The target is an OB domain-containing protein from Candidatus Nanohaloarchaea.

Target sequence: MRNSRILIVASTFLLLLSVSSHEQIKETEIHDIQPQDIGEKLKIRGTVVSFSKYGATTMMTISDNTGILKAVSFDSNKRFSTGQRIEARGKVTMYEGKLEVVIDSVSRV

Starting nanobody, numbered sequentially: QVQLVESGGGLVQPGRSLRLSCAASGYIFSDDVMAWYRQAPGKQRELVASINNDGVTYYADSVKGRFTISRDNGKNTVYLQMNSLKPEDTAVYYCNVDGLVYWGQGTQVTVSS

This is the structural model for those sequences.
């Protein structure tokens, strides 16, 4: 039988796996975040409306036009001004009955 | 449990003012960020204004200079003073707290001649 069929199937399978592994983190509006999203990674773009530091923990409150959400970093000592536009990436979690995001990264926009 | 009750809405002519109130029961405002949202028919709910425990405020561009958010922790209440109302301000107004997934019934504001 032809080795070219085996090669094509293997190449297609590797390409499908590669494409699947490159799926981007979904940009999400805050009001669309729901309890079933706990554990999912997402990114939000919004405005810093408050900022607090508790020891090594940094807490930001981010607002877009649809809602407000706390974003928590355990390894950042950065400061932000209220009104500053940012993009935050992280994982949806729940803390004391409220949804929040544990930040992987934050950048200015 | 926690209940948030909005009040103060009504039917008003353009250019007039309204003051909305949001009272909490079963919950005492503390380090929370309090906010007002609105939802017009056929549109997504949008943030209007927010205030933290330190009095730091944020306003949507569409309401800056016309609306003022304030809080009175002694009365466990948050307010929205709405001046120079326009027909596009017509919506159901809701208050909420950061990360809270429950919403009250809201208060209707209708701006029409």
């Amino acid at each position: 039988m032809r080795n070219s069929r085996i090669l094509i199937v293997a190449s297609t399978f590797l390409l499908l796996l590669s494409v699947s592994s490159h799926e981007q983190i979904k940009e999400t509006e805050i009001h669309d975040i729901q309890p079933q999203d706990i554990g999912e990674k997402l990114k939000i773009r919004g405005t810093v409306v408050s900022f607090s530091k508790y020891g090594a923990t940094t807490m930001m409150t981010i607002s877009d036009n649809t809602g407000i959400l706390k974003a928590v970093s355990f390894d950042s000592n950065k400061r932000f001004s209220t009104g500053q536009r940012i993009e935050a990436r992280g994982k949806v979690t729940m803390y004391e009955g409220k949804l929040e995001v544990v930040i992987d990264s934050v950048s200015r926009v | 449990q926690v209940q948030l009750v909005e009040s103060g809405g009504g039917l008003v002519q353009p250019g007039r003012s309204l003051r909305l109130s949001c009272a909490a029961s079963g919950y005492i405002f503390s380090d929370d960020v309090m906010a007002w949202y609105r939802q017009a028919p056929g549109k997504q709910r949008e943030l209007v204004a927010s205030i933290n425990n330190d009095g730091v405020t944020y306003y949507a561009d569409s309401v800056k200079g016309r609306f003022t958010i304030s809080r009175d922790n002694g009365k466990n209440t948050v307010y929205l003073q709405m001046n120079s109302l326009k027909p596009e301000d017509t919506a159901v107004y809701y208050c909420n707290v950061d990360g809270l997934v429950y919403w009250g019934q809201g208060t209707q504001v209708t701006v029409s001649s």

All structures and outcomes here are computed, not measured.

## Variant 1

Q: Binder Val33 rests on target Thr61 and Ile68. Asp98 contacts Ile68 and forms salt bridges with Lys70 and Lys98, while Gly99 grazes the target. What follows from arginine at 33, tryptophan at 98 and aspartate at 99?

A: The variant scores below the start, which remains the parent sequence. No reliable pose emerges, perhaps because all three side chains are larger.

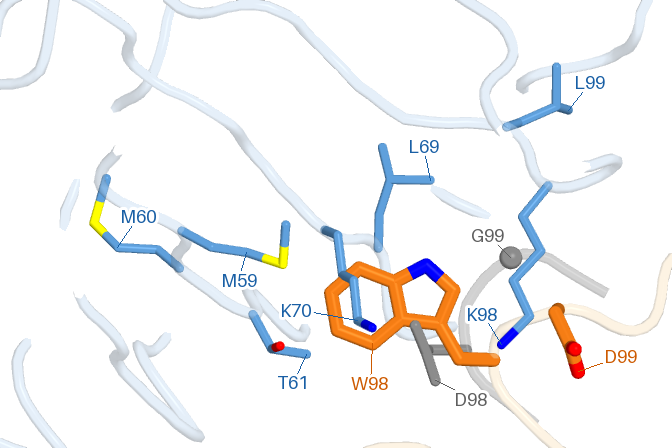
Trp98 and Asp99 overlaid on the parent's pose near target Thr61, Lys70 and Lys98, with old side chains gray, new ones orange and target residues blue. Each close-up shows one of several predicted models, with close polar atoms joined by dashes; the text goes by what most predictions agree on, which may be fewer bonds.

## Variant 2

Q: What about proline in place of Asp98, with isoleucine in place of Val101, which brushes target Leu99?

A: A large predicted gain makes this the parent sequence. Pro98 packs against target Thr61, Ile68 and Leu69, Ile101 against Pro35 and Leu99, and binder Asn52 hydrogen-bonds to the Val49 backbone. Nonpolar packing seems to outweigh the lost salt bridges, though neither mutation is tested alone.

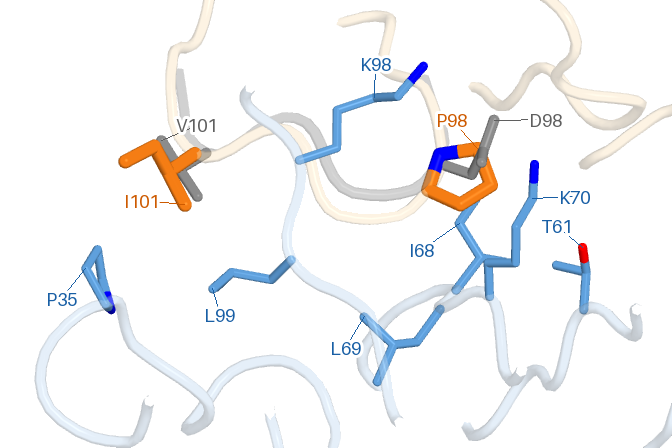
Pro98 and Ile101 with target Pro35, Thr61, Ile68, Leu69 and Leu99.

## Variant 3

Q: Binder Tyr58 now only skims target Ser63. How does asparagine fare there?

A: It ranks higher and is carried forward. Asn58 lightly touches target Val49, and binder Tyr27 gains a hydrogen bond to Lys98. Removing a bulky ring may let the nanobody settle better.

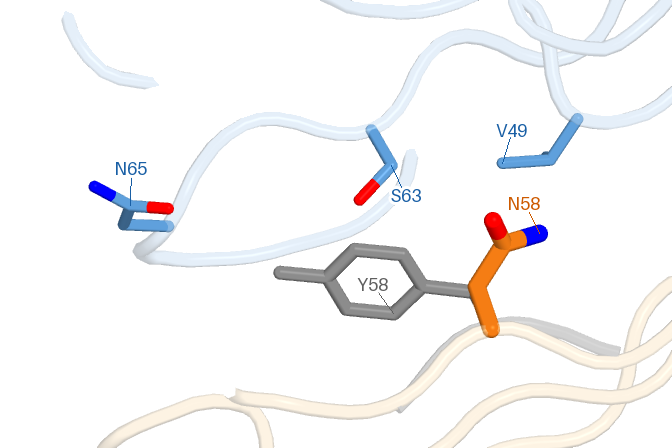
Asparagine in place of Tyr58, with target Val49, Ser63 and Asn65.

## Variant 4

Q: Binder Val56 grazes target Thr82. What does threonine do in its place?

A: Binding is predicted to be worse, so the parent stays. Thr56 has no stable contact, and binder Pro98 loses target Thr61, while Gln44 gains His31. A small repositioning may be responsible.

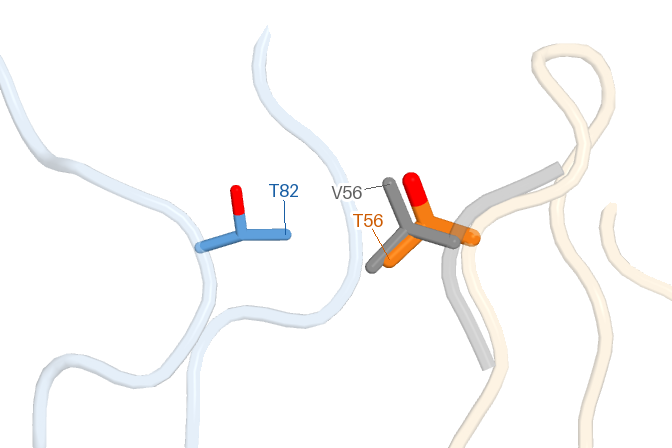
Threonine in place of Val56, with target Thr82.

## Variant 5

Q: What if valine replaces binder Pro98, which lies against target Thr61, Ile68 and Leu69?

A: The variant scores far below the parent and is dropped. Val98 misses Thr61. Despite new contacts elsewhere, binder Asp32 loses its salt bridge to Lys70, and Val33 loses Val49 and Ile68. Proline's rigid ring probably shapes the CDR3 loop in a way valine cannot.

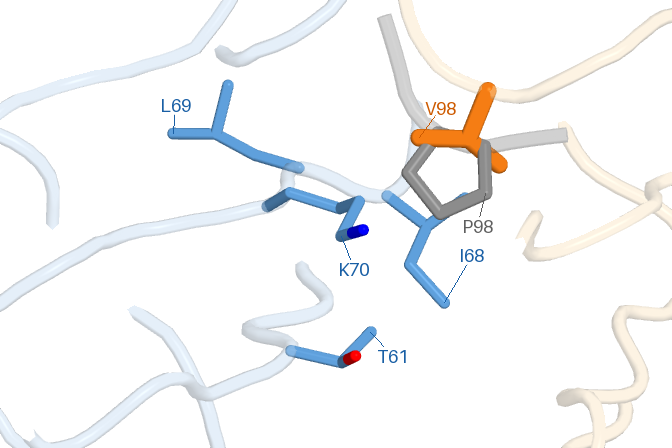
Valine in place of Pro98, with target Thr61, Ile68 and Leu69.

## Variant 6

Q: Binder Asp32 pairs with target Lys70 and Lys98, Gly99 bonds backbone to backbone with Leu99, and Leu100 leans on Lys98. What happens with leucine at 32, proline at 99 and phenylalanine at 100?

A: The model finds binding far less likely, with no dependable pose, and the parent stands. Leucine has no charge and proline no backbone NH, so either could contribute.

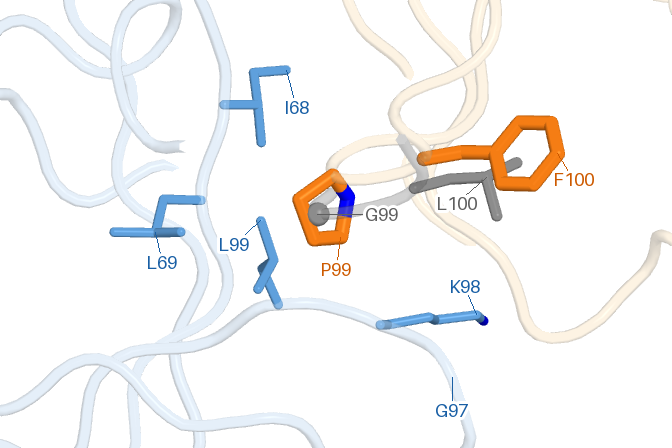
Pro99 and Phe100 with target Ile68, Lys98 and Leu99.

## Variant 7

Q: Binder Ala35 and Ser50 lightly touch target Ile68 and Val49, respectively. How do leucine at 35 and isoleucine at 50 fare?

A: A large predicted loss leaves the parent in place. The pose is uncertain, and one or both side chains may be too bulky.

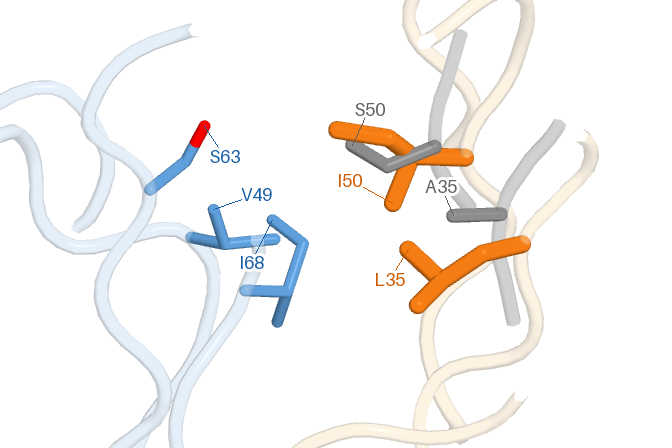
Leu35 and Ile50 with target Val49, Ser63 and Ile68.

## Variant 8

Q: What is the effect of threonine alone in place of binder Asp32, the partner of target Lys70 and Lys98?

A: It ranks far lower, lacks a reliable pose and is not kept. A neutral hydroxyl cannot form salt bridges, which may explain the drop.

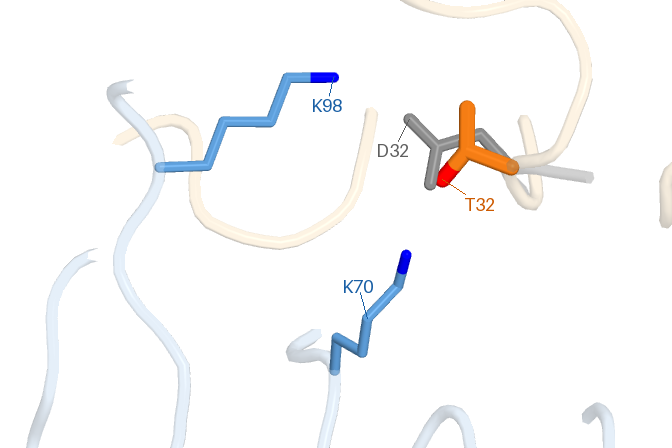
Threonine in place of Asp32, with target Lys70 and Lys98.

## Variant 9

Q: And asparagine in place of Asp32, facing the same lysines?

A: This variant is predicted to bind far worse, without a settled pose, so Asp32 stays. Asparagine nearly matches aspartate in shape, which points to the charge as what matters.

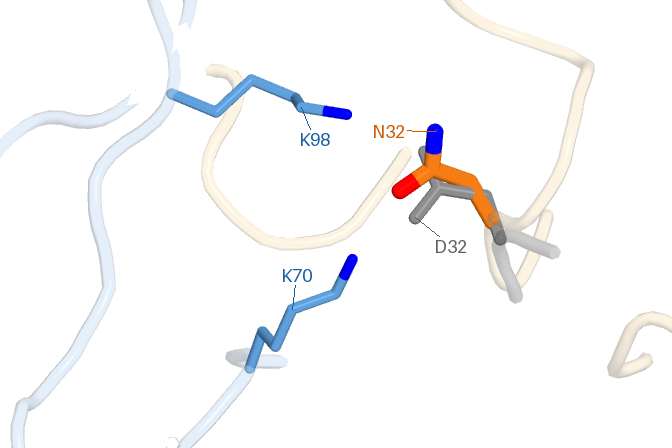
Asparagine in place of Asp32, overlaid on the parent's pose near target Lys70 and Lys98.

## Variant 10

Q: What does arginine in place of Asp32 do beside those lysines?

A: It scores far below the parent and is discarded, with no trustworthy pose. Arginine removes the negative charge and probably adds repulsion.

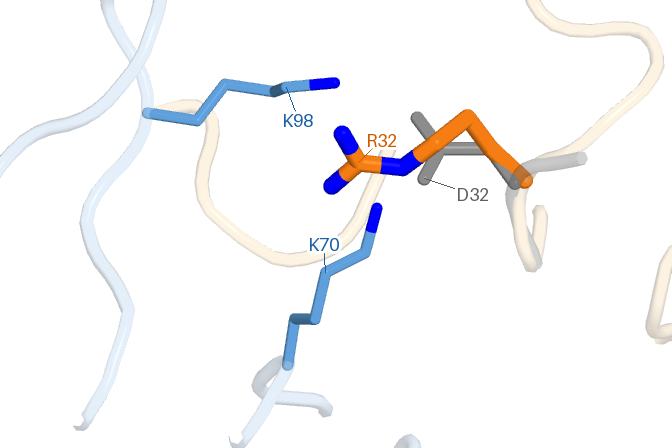
Arginine in place of Asp32, overlaid on the parent's pose near target Lys70 and Lys98.

## Variant 11

Q: Binder Tyr27 hydrogen-bonds to target Lys98, Asn52 bonds to the Val49 backbone, and Pro98 contacts Thr61, Ile68 and Leu69. What comes of asparagine at 27, isoleucine at 52 and glycine at 98?

A: Binding is far less likely, by the model, and the parent is retained. No clear pose forms. Glycine may loosen CDR3, but the mutations' effects cannot be separated.

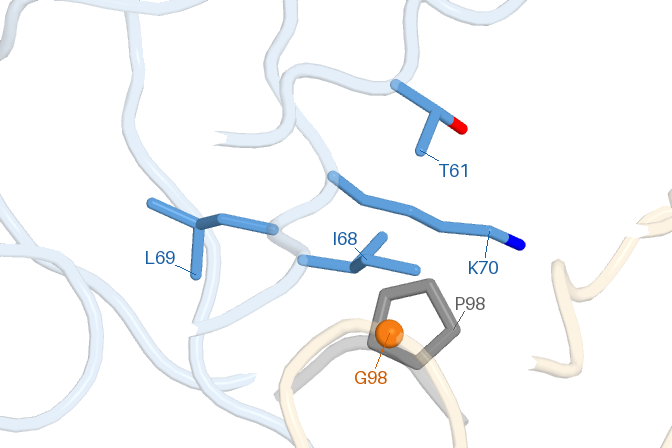
Glycine in place of Pro98, with target Thr61, Ile68 and Leu69.

## Variant 12

Q: Binder Asn58 brushes target Val49, Gly99 bonds to the Leu99 backbone, and Ile101 packs against Pro35 and Leu99. What about leucine at 58, serine at 99 and proline at 101?

A: The predicted loss is large, and the parent stays. The nanobody shifts: Leu58 meets target Thr82 and Gly83, Ser99 bonds to the Ile68 and Leu99 backbones, and Pro101 has no lasting contact. Binder Val33, Asn52 and Pro98 each lose a contact, which the new ones apparently cannot offset.

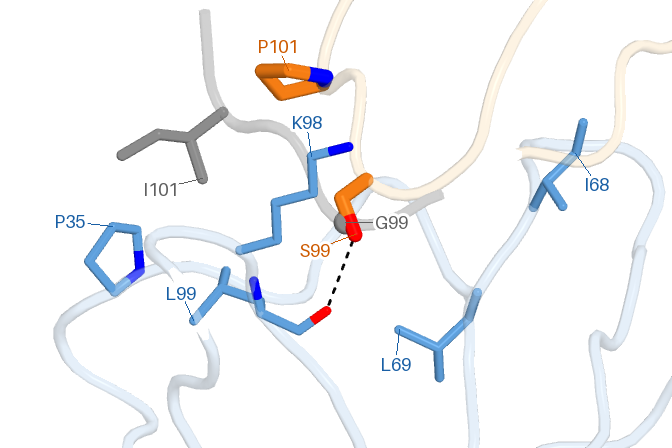
Ser99 and Pro101 with target Pro35, Ile68 and Leu99.

## Variant 13

Q: Neither Phe29 nor Asp54 of the binder steadily touches the target. What follows from serine at 29 and glutamate at 54?

A: The variant ranks lower and is set aside. Neither new residue makes a stable contact. Binder Tyr27 loses its hydrogen bond to target Lys98, but the contacts offer no firm explanation.

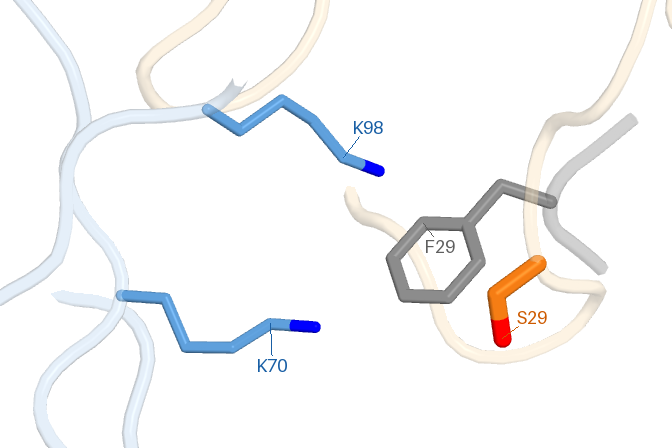
Serine in place of Phe29, with target Lys70 and Lys98.

## Variant 14

Q: Binder Ala35 just reaches target Ile68. How does valine fare in its place?

A: It is predicted to bind far worse, so alanine stays. Val35 packs on Ile68, but binder Val33 loses that contact. As with leucine earlier, extra bulk may hold the surfaces apart.

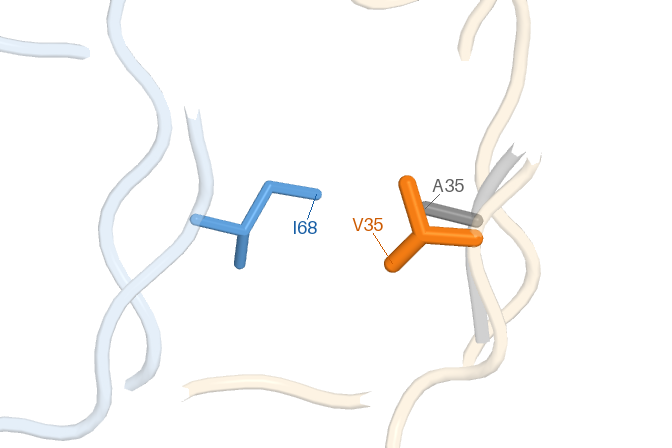
Valine in place of Ala35, with target Ile68.

## Variant 15

Q: What about tyrosine in place of binder Phe29, which has no steady contact, and serine in place of Gly99, which bonds to the target Leu99 backbone?

A: The pair scores far below the parent and is dropped, with no reliable pose. A side chain at 99 may crowd the backbone pairing, though that mutation is not isolated.

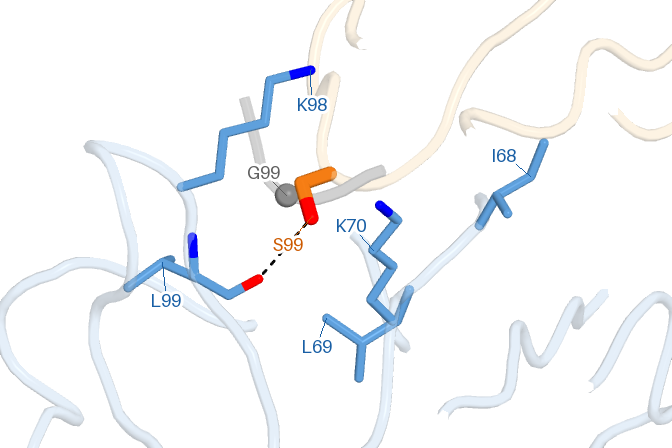
Serine in place of Gly99, with target Ile68, Lys98 and Leu99.

## Variant 16

Q: Binder Phe29 and Asn53 lack steady contacts, while Leu100 rests on target Lys98. What happens with serine at 29 and tyrosine at both 53 and 100?

A: The variant is more likely to bind, by the model, and becomes the parent sequence. Tyr100 covers target Gly97 and Lys98, and binder Gly99 adds a backbone bond to Ile68. Binder Gln44 and Asn58 gain packing, although Tyr27 loses its bond to Lys98. Ser29 and Tyr53 make no stable contact, so the broad ring at 100 is a plausible but unproven cause.

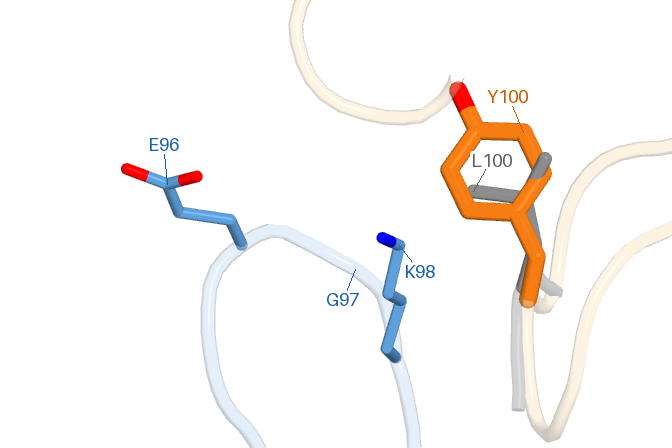
Tyrosine in place of Leu100, with target Glu96, Gly97 and Lys98.

## Variant 17

Q: Binder Asn52 bonds to the backbone of target Val49, Gly99 to those of Ile68 and Leu99, and Tyr100 covers Gly97 and Lys98. How do arginine at 52, asparagine at 99 and glutamate at 100 fare?

A: They bring a large predicted loss and are not kept. The pose is uncertain, perhaps because backbone bonding and aromatic packing are disturbed together.

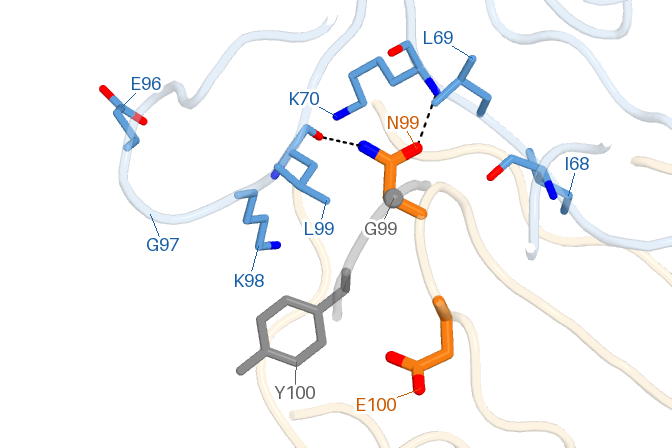
Asn99 and Glu100 with target Ile68, Gly97, Lys98 and Leu99.

## What the predictions favor

Variant 16 is the best design, with a confidently modelled interface, and is predicted to bind far better than the start.

Final sequence: QVQLVESGGGLVQPGRSLRLSCAASGYISSDDVMAWYRQAPGKQRELVASINYDGVTNYADSVKGRFTISRDNGKNTVYLQMNSLKPEDTAVYYCNVPGYIYWGQGTQVTVSS

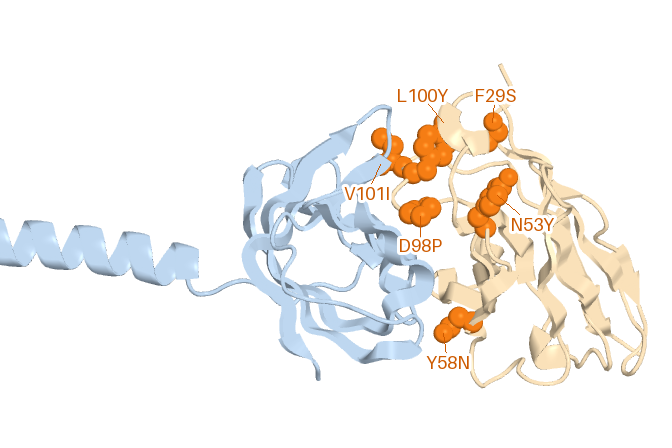
The final complex, with the target pale blue, the binder pale orange and side chains that differ from the start as orange spheres.

The predictions favor a closely fitted CDR3. That means rigid proline at binder position 98 against target Thr61, Ile68 and Leu69, and glycine at 99 for backbone bonds to Ile68 and Leu99. Tyrosine at 100 covers Gly97 and Lys98, and nonpolar isoleucine at 101 meets Pro35, Met94 and Leu99.

Beside CDR3, binder Val33 packs on target Val49 and Thr61, Tyr37 and Asn52 bond to the target backbone, and asparagine is preferred to tyrosine at 58. Aspartate is favored at 32, although in the final model it hydrogen-bonds to target Ser50 while binder Asp31 pairs with Lys98.

The predictions argue against neutral or positive residues at 32, added bulk at 35, threonine at 56 and replacing Pro98. Every variant with a side chain at 99 also ranks lower, though each carries other mutations.